The target was a DUF4288 domain-containing protein from the Terrabacteria group.

Target sequence: MQLNEVLKMRINNYAVKLIYRINYQKCDKLSDLISWEERVICVNASSFDDAFRKAEKFGIKYETEYENTLGETVKVRLAYTPNCYLSNLVDIEPGTEVYSSGFFDATEDEMNRLLDIMCNKKSNINA

Starting binder, a 74-residue minibinder: RIIYYMQRILDNKGVIEFVIEMESDEASPLEMLKVMLKAKRELKKKFDLSENSKKMIENKEKELEELIEEVENQ

A model of the two together, with the target as the first chain:
């Protein structure tokens, strides 16, 4: 009981990777184009599991749907949370640093093969 | 076909966006990892990054280099 309470009181900053899948739809027809966005967010948490839960909640809030200038409905959905690691960043505040990147016009097979390498490797290393 | 890889960094100096094109009929994981690594190296060379952004990019470079080495060794 006391050891569990001490562990729960330790708060650390974690960086969590979020992978979003972006689809495009026009006139009820889904495009073959898929865009993928990686976003790294920082959360304060008591454990890796706590960090994943907090990051997932933020990641779901980021999900959105909007119409672009070409009249396409853009659908942004959280697909994966591949890894989490302790941050070595200094004086982190919510929103002080935001990183994103992604492949535009990559097929689902191409991204799945890449994510199999990146997620399996990172999950084993960080776990 | 042409696949675009974009790297975006938001830091206290502003927004940095960098785009690389990759031409491939079917991109392999190795090709995709190499484009990601090239983007990180170009960002460091071309932009005056904040200290936190430098640390983040360098960590990602090391991560990508290790993944590429493992893929090439299999």
């Amino acid at each position: 009981m006391q050891l569990n309470e001490v562990l729960k009181m330790r708060i650390n900053n974690y960086a969590v990777k979020l992978i979003y899948r972006i689809n495009y739809q026009k006139c009820d027809k889904l495009s073959d184009l898929i865009s993928w966005e990686e976003r790294v967010i920082c959360v304060n948490a008591s454990s890796f599991d706590d960090a994943f839960r907090k990051a997932e909640k933020f990641g779901i809030k980021y999900e959105t749907e909007y119409e672009n200038t070409l009249g396409e409905t853009v659908k942004v959905r959280l697909a994966y949370t591949p890894n989490c690691y302790l941050s070595n960043l200094v004086d982190i505040e919510p929103g002080t640093e935001v990183y994103s990147s992604g492949f535009f016009d990559a097929t689902e097979d191409e991204m799945n093969r890449l994510l199999d390498i990146m997620c399996n490797k990172k999950s084993n290393i960080n776990a | 076909r042409i696949i675009y890889y974009m790297q975006r960094i938001l830091d206290n100096k502003g927004v940095i966006e960098f785009v690389i094109e990759m031409e491939s009929d079917e991109a392999s994981p190795l090709e995709m990892l190499k484009v990601m690594l090239k983007a990180k190296r170009e960002l460091k060379k071309k932009f005056d990054l904040s200290e936190n952004s430098k640390k983040m990019i360098e960590n990602k470079e090391k991560e990508l280099e290790e993944l590429i080495e493992e893929v090439e060794n299999q």

Nothing here was measured in the lab: both the structures and the effects on binding were computed.

## Step 1: I3L

I3, on the binder's first strand, packed against target F103 and D105. The model's verdict on I3L was severely impaired binding. The variant had no reliable docked position, so there were no new contacts to inspect. Isoleucine branches at the beta carbon and suits strands better than leucine does, which may have mattered here. The starting design remained the baseline.

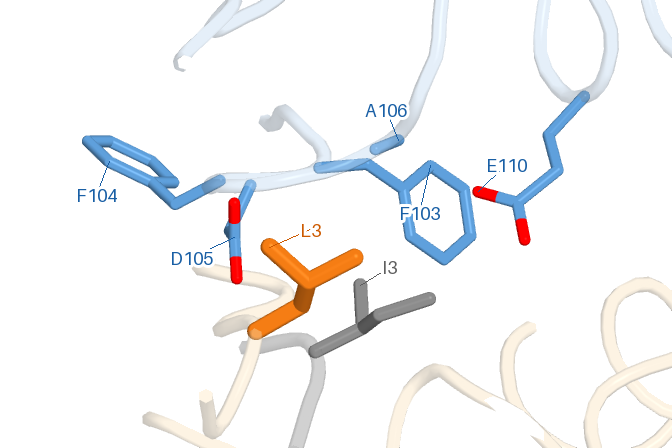
I3L overlaid on the earlier pose near target F103, D105 and E110, with the old side chain gray, the new one orange and target residues blue. Only one of the repeated predictions is pictured each time, with dashes for its possible hydrogen bonds; a bond that most other predictions lack is treated as absent in the text.

## Step 2: A27L

Binder A27 sat in a loop, resting on target E110 and hydrogen bonding to it through the backbone. With A27L, predicted affinity fell sharply, and the change was dropped. The model could not place the variant with confidence. A bulkier side chain may have pushed the loop away from the glutamate.

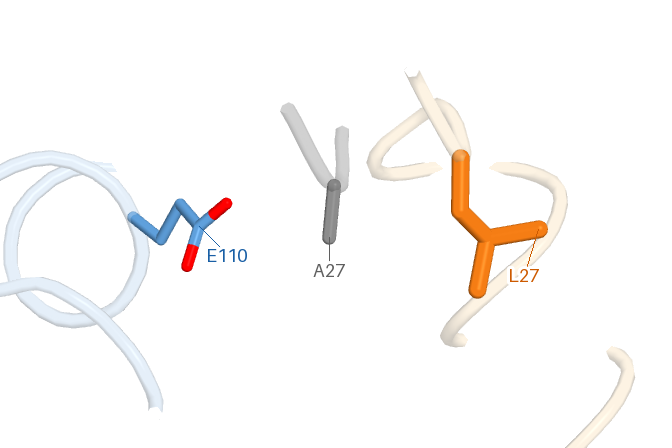
A27L and target E110, with the variant laid onto the earlier pose.

## Step 3: V71L

V71, near the end of the binder's second helix, touched target I117. Next to the baseline, the V71L variant was predicted to bind far worse, with no dependable binding mode. Leucine kept the hydrophobic character, so shape could have been the issue, but the contacts offered no real explanation.

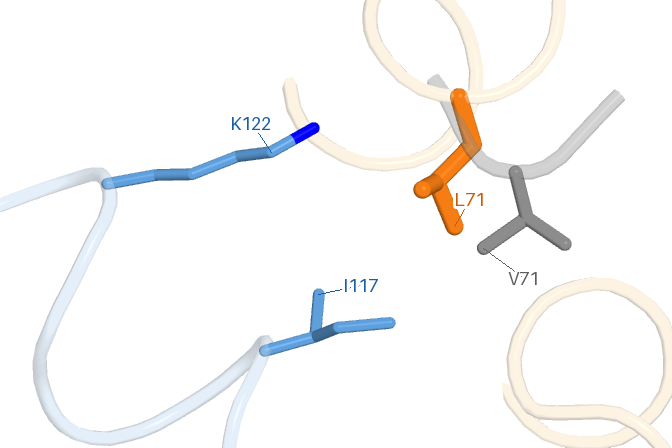
V71L beside target I117 and K122.

## Step 4: I2G

I2, on the binder's first strand, only grazed target D105. Modelling I2G gave greatly weakened binding and an uncertain placement. Little direct contact was at stake, so I would suspect the strand itself: glycine makes a backbone more flexible and is generally poor at holding a sheet together.

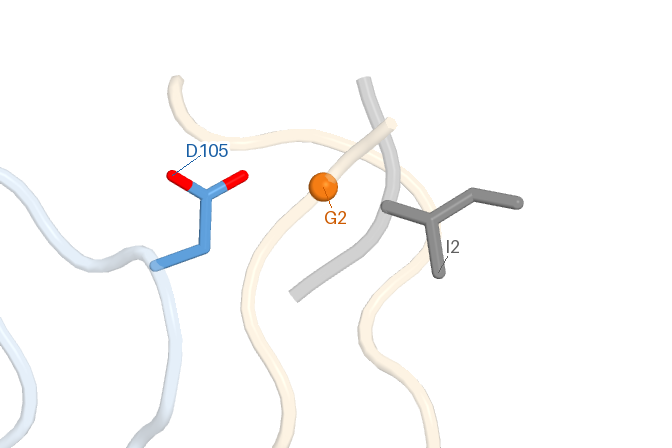
I2G near target D105, superimposed on the earlier pose.

## Step 5: P29A

P29, in the binder's first helix, lay against R113, L114 and I117 on a target helix. With P29A, computed affinity dropped steeply, and no convincing complex emerged. Proline offers both a rigid backbone and a small nonpolar ring, and alanine probably replaced neither well enough.

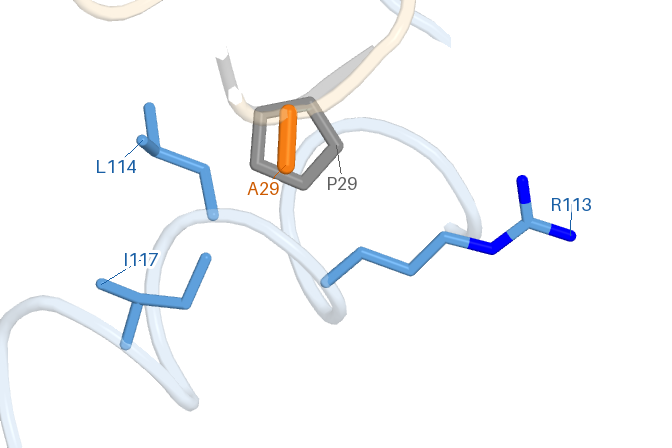
P29A laid onto the earlier pose, with target R113, L114 and I117.

## Step 6: S53K

S53, in the binder's second helix, had no consistent contact with the target. Compared with the baseline, S53K was expected to bind much more poorly. Its docking was unresolved, and no lost interaction accounted for that. A long, charged side chain may simply have been awkward where a small one had been.

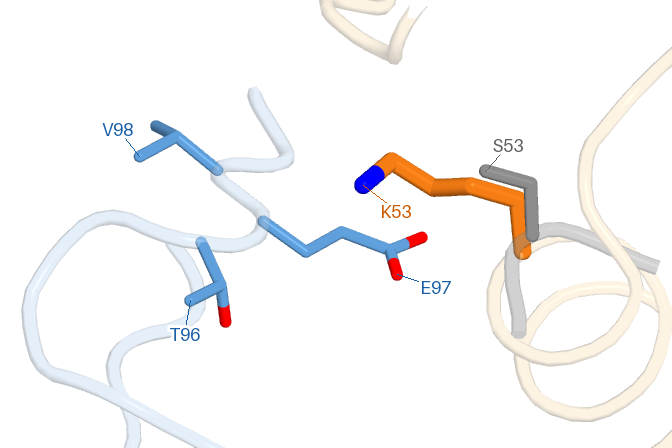
S53K overlaid on the earlier pose near target T96, E97 and V98.

## Step 7: E63R

E63, also in the binder's second helix, formed a salt bridge with target K17. The prediction for E63R was badly impaired binding, without a trustworthy pose. Reversing the charge would have put a positive group opposite a lysine, plausibly turning attraction into repulsion.

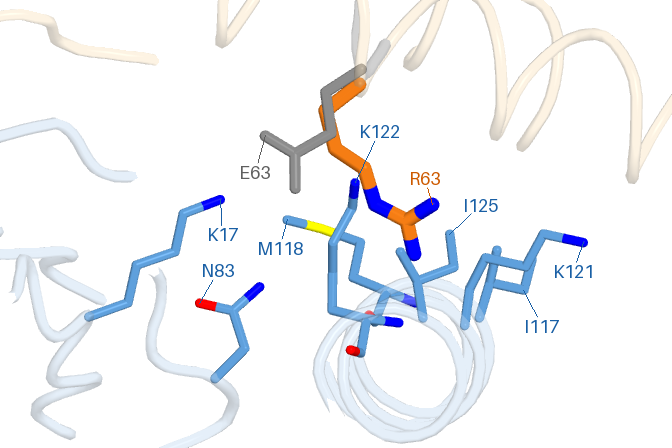
E63R in the earlier pose, surrounded by target residues including K17, N83, M118 and K121.

## Step 8: A27P

This step returned to the binder's loop alanine, which packed on target E110 and made a backbone hydrogen bond to it. With A27P, modelled affinity fell a long way, and the binder had no well-defined position. Proline lacks a backbone NH and restricts loop geometry. Taken with A27L, this suggested that the site needed a small residue with an ordinary backbone.

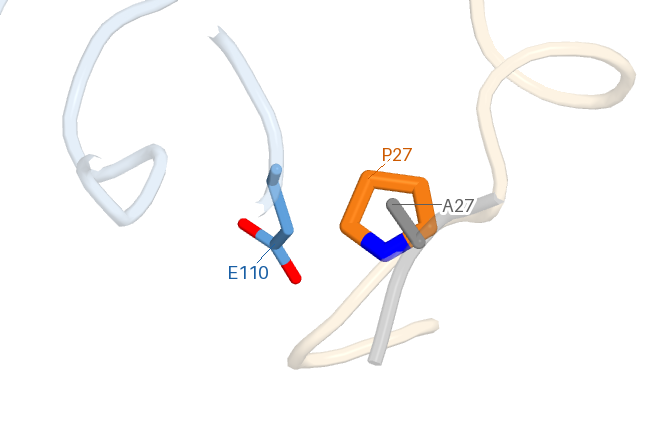
A27P next to target E110, superimposed on the earlier pose.

## Step 9: M32Y

M32, in the binder's first helix, packed among target F103, E110 and L114. Against the baseline, the M32Y variant was predicted to bind far worse, again with no reliable placement. A rigid ring may not have fitted where methionine could bend. Since such varied changes had all unsettled the docking, the starting complex was perhaps only marginal, which would make any residue-specific explanation tentative.

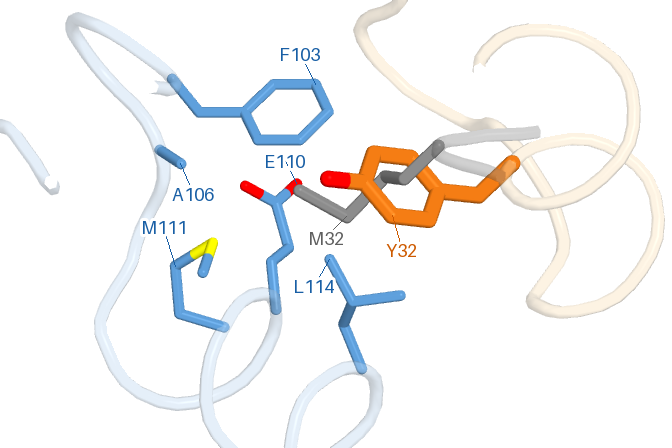
M32Y laid onto the earlier pose among target F103, E110 and L114.

## Step 10: K40H

K40, further along the binder's first helix, leaned on target Y99. The model reported greatly improved binding for K40H, which became the baseline.

H40 hydrogen bonded to Y99. Elsewhere, binder Q7 gained packing on target S101, binder R8 a salt bridge to target E97, and binder V35 packing on target F103. The compact histidine ring probably made a better-defined partner for the tyrosine than a floppy lysine, and may have helped the surrounding interface settle.

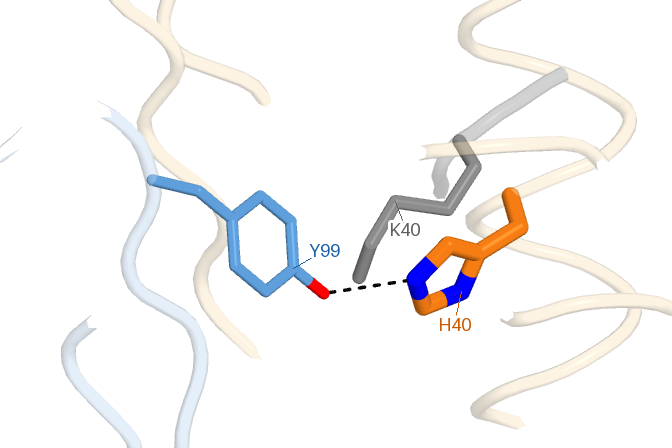
K40H with target Y99.

## Step 11: Q7I

Q7, on the binder's first strand, now packed against target S101. With Q7I, predicted affinity rose, and the change was carried forward alongside K40H.

I7 packed on target Y99 instead, while binder M6 lost its packing on target F104. Isoleucine favors strands and gives an aromatic ring a nonpolar surface to rest on, which likely outweighed the lost contacts.

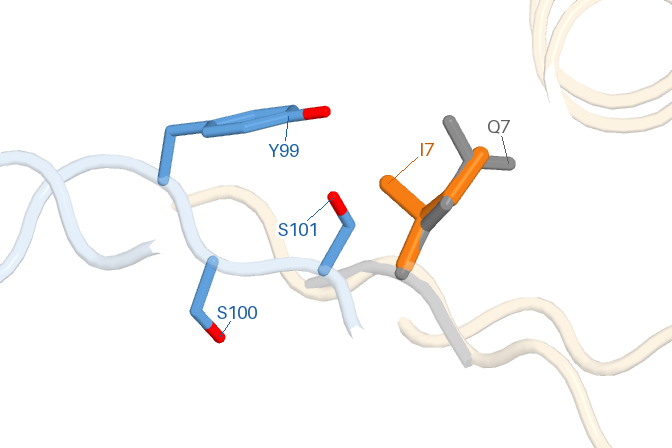
Q7I alongside target Y99, S100 and S101.

## Step 12: L10W

Binder L10 paired with target V98 through backbone hydrogen bonding and also packed against it. Next to the baseline, the L10W variant was computed to bind far worse, and it was discarded.

W10 kept the backbone pairing and spread over target E97, V98 and Y99. The contacts alone did not explain the loss, though the large indole may have strained the fit. Touching more of the target was no guarantee of a better prediction.

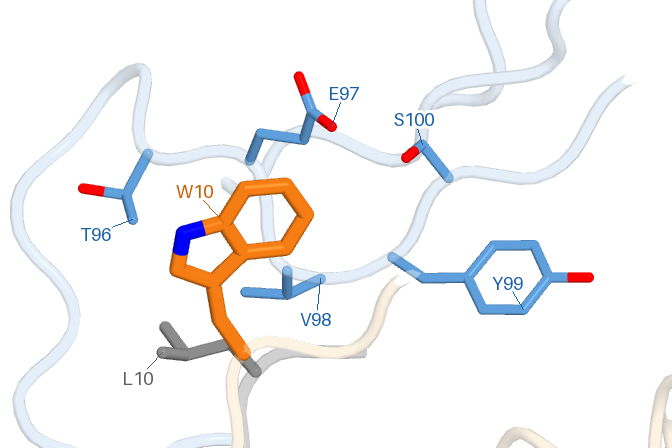
L10W and the target stretch from T96 to S100.

## Step 13: L10V

The same binder leucine, with its backbone bond and packing to target V98, was next changed to valine. The model's output for L10V was heavily impaired binding, and the docking became uncertain. Valine may have been too short to cover V98. With a larger and a smaller side chain both faring badly, leucine's size and shape appeared well matched to this spot.

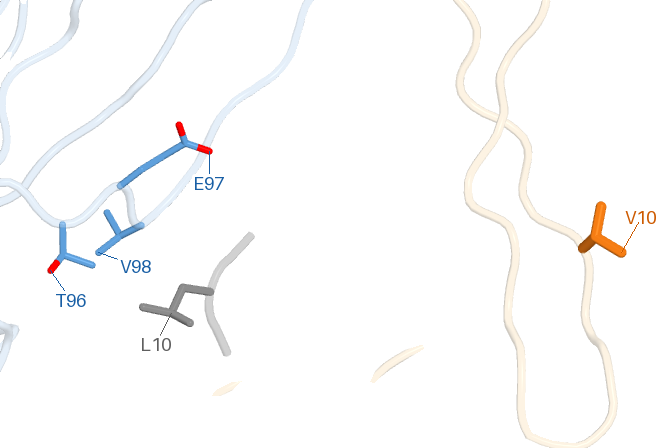
L10V overlaid on the earlier pose near target T96, E97 and V98.

## Step 14: K60I

K60, in the binder's second helix, made a salt bridge with target E38 while sitting close to the like-charged target K17. With K60I, expected affinity fell sharply, so the lysine stayed.

I60 packed on target Y99, as did binder M56 and I57, and binder E63 gained a hydrogen bond to target N83. The salt bridge to E38 was apparently worth more than this extra packing and the relief of any repulsion from K17.

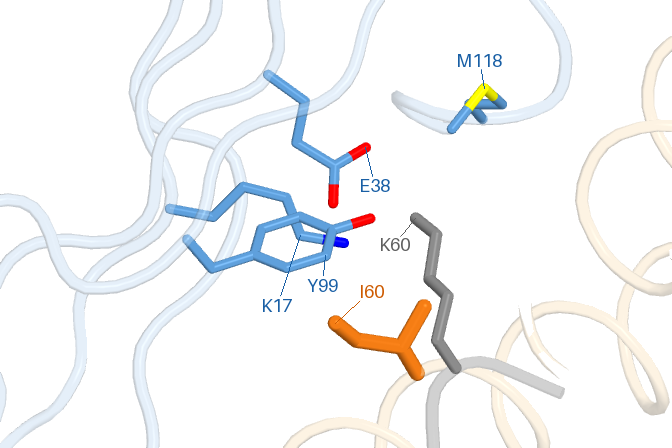
K60I among target K17, E38, Y99 and M118.

## Step 15: R1M

The binder's N-terminal R1 packed on target L33, hydrogen bonded to the backbone of target D105 and formed a salt bridge with target E110. Compared with the baseline, R1M was predicted to bind about equally well, and it was not adopted.

M1 kept only the L33 contact, while binder I3 gained packing on target A106. Either the arginine's polar contacts contributed little at this chain end, or the new packing made up for them.

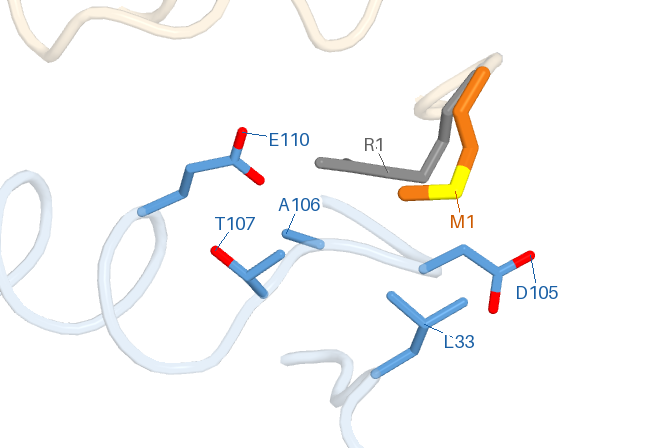
R1M near target L33, D105, A106 and E110.

## Step 16: K55R

K55, in the binder's second helix, just brushed target N88. Modelling K55R left binding essentially unaltered, and the baseline stood. R55 had no lasting contact with the target, as one might expect when a positive side chain replaces another at the fringe of an interface.

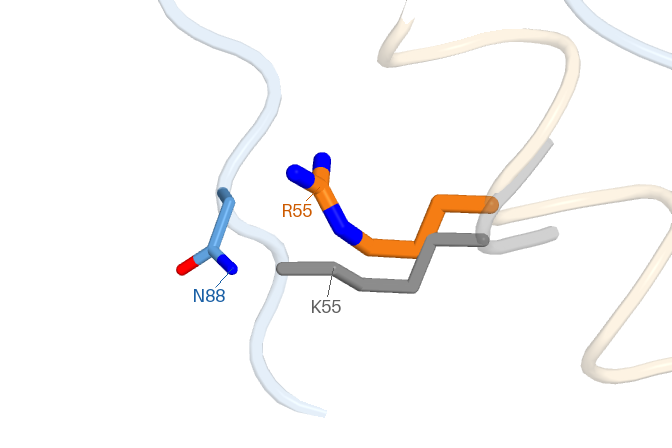
K55R with target N88.

## Step 17: M6R

M6, on the binder's first strand, was by now engaged only through backbone pairing with target G102. With M6R, modelled affinity rose, and this variant became the baseline.

R6 preserved the pairing, formed a salt bridge with target E37 and packed on target F104. Arginine probably suited the site because its long stem could lie against the aromatic ring while its charged tip reached the glutamate.

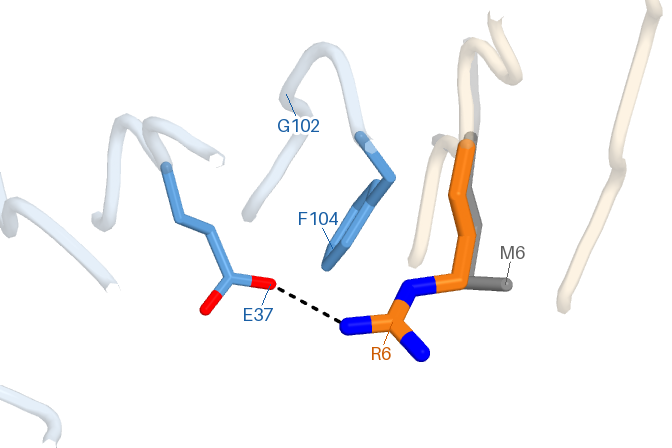
M6R with target E37, G102 and F104.

## Step 18: R1H

Binder R1 still contacted target L33, the D105 backbone and E110. Next to the new baseline, the R1H variant was predicted to bind about as well, so arginine was retained.

H1 packed on target A106 and hydrogen bonded to E110. Binder I3 also picked up A106, and binder P29 gained packing on target L114. As with methionine, one set of contacts seemed to substitute for another, suggesting a tolerant position.

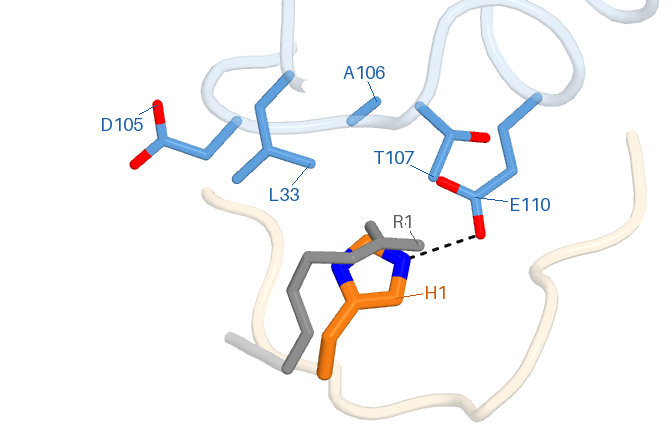
R1H near target L33, D105, A106 and E110.

## Step 19: V71M

V71, in the binder's second helix, still rested on target I117. The model showed practically unchanged binding for V71M, and the change was not kept.

M71 packed on I117 just as valine had. Flexible methionine may have fitted where leucine did not, but V71L was tried on the starting design, so the difference could equally reflect a sturdier baseline.

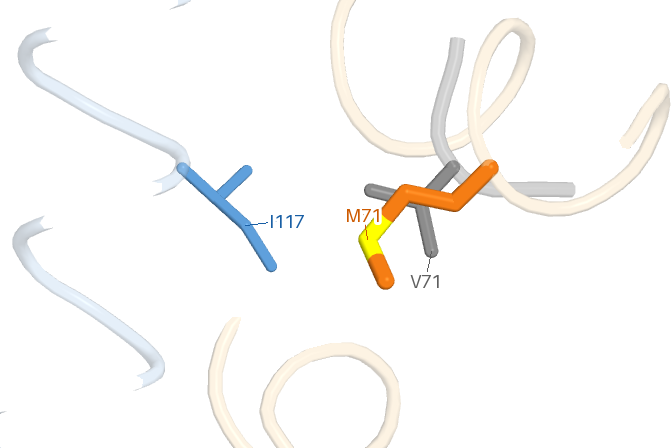
V71M against target I117.

## The final design and what the target favors

The best design was the one from step 17, combining K40H, Q7I and M6R. It had a confidently modelled interface and was predicted to bind far better than the start.

Final sequence: RIIYYRIRILDNKGVIEFVIEMESDEASPLEMLKVMLKAHRELKKKFDLSENSKKMIENKEKELEELIEEVENQ

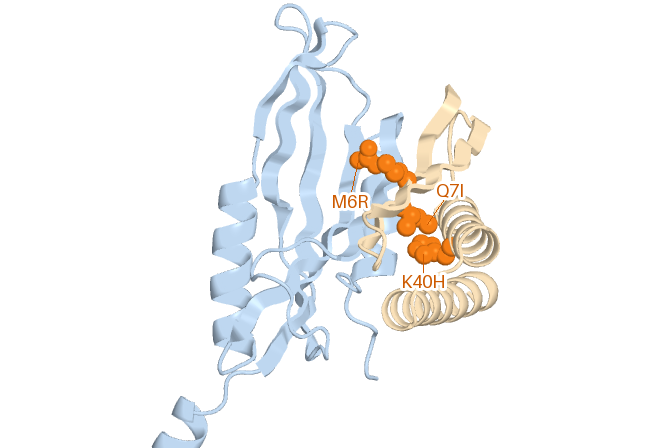
The whole final complex, with the target pale blue, the binder pale orange and side chains that differ from the start shown as orange spheres.

The predictions favored a binder that paired a strand with the target's V98 to F104 stretch, using the backbones of binder Y4, R6, R8 and L10. Along that strand they favored isoleucine at 3 against target F103, arginine at 6 to span target F104 and E37, isoleucine at 7 against target Y99, and leucine at 10 against target V98. The largest predicted gain came from histidine at binder position 40, which hydrogen bonded to Y99.

The binder's helices covered the target's hydrophobic F103, L114, I117 and M118, using P29, M32, L33, V35, M36, L67 and V71. Of those tested, 29 did best as proline and 32 as methionine, while 71 accepted valine or methionine. The predictions also favored a small alanine at binder 27 beside target E110, a positive charge at 60 for target E38 and a negative one at 63 for target K17. Binder positions 1 and 55 tolerated the changes tried.

The things to avoid, by these predictions, were glycine at binder position 2, leucine at 3 or 71, extra bulk at 27, 32 or 53, proline at 27, resizing L10, and removing or reversing the charges at 60 and 63. The warnings drawn from the starting design were the least specific, since even mild changes upset its modelled docking.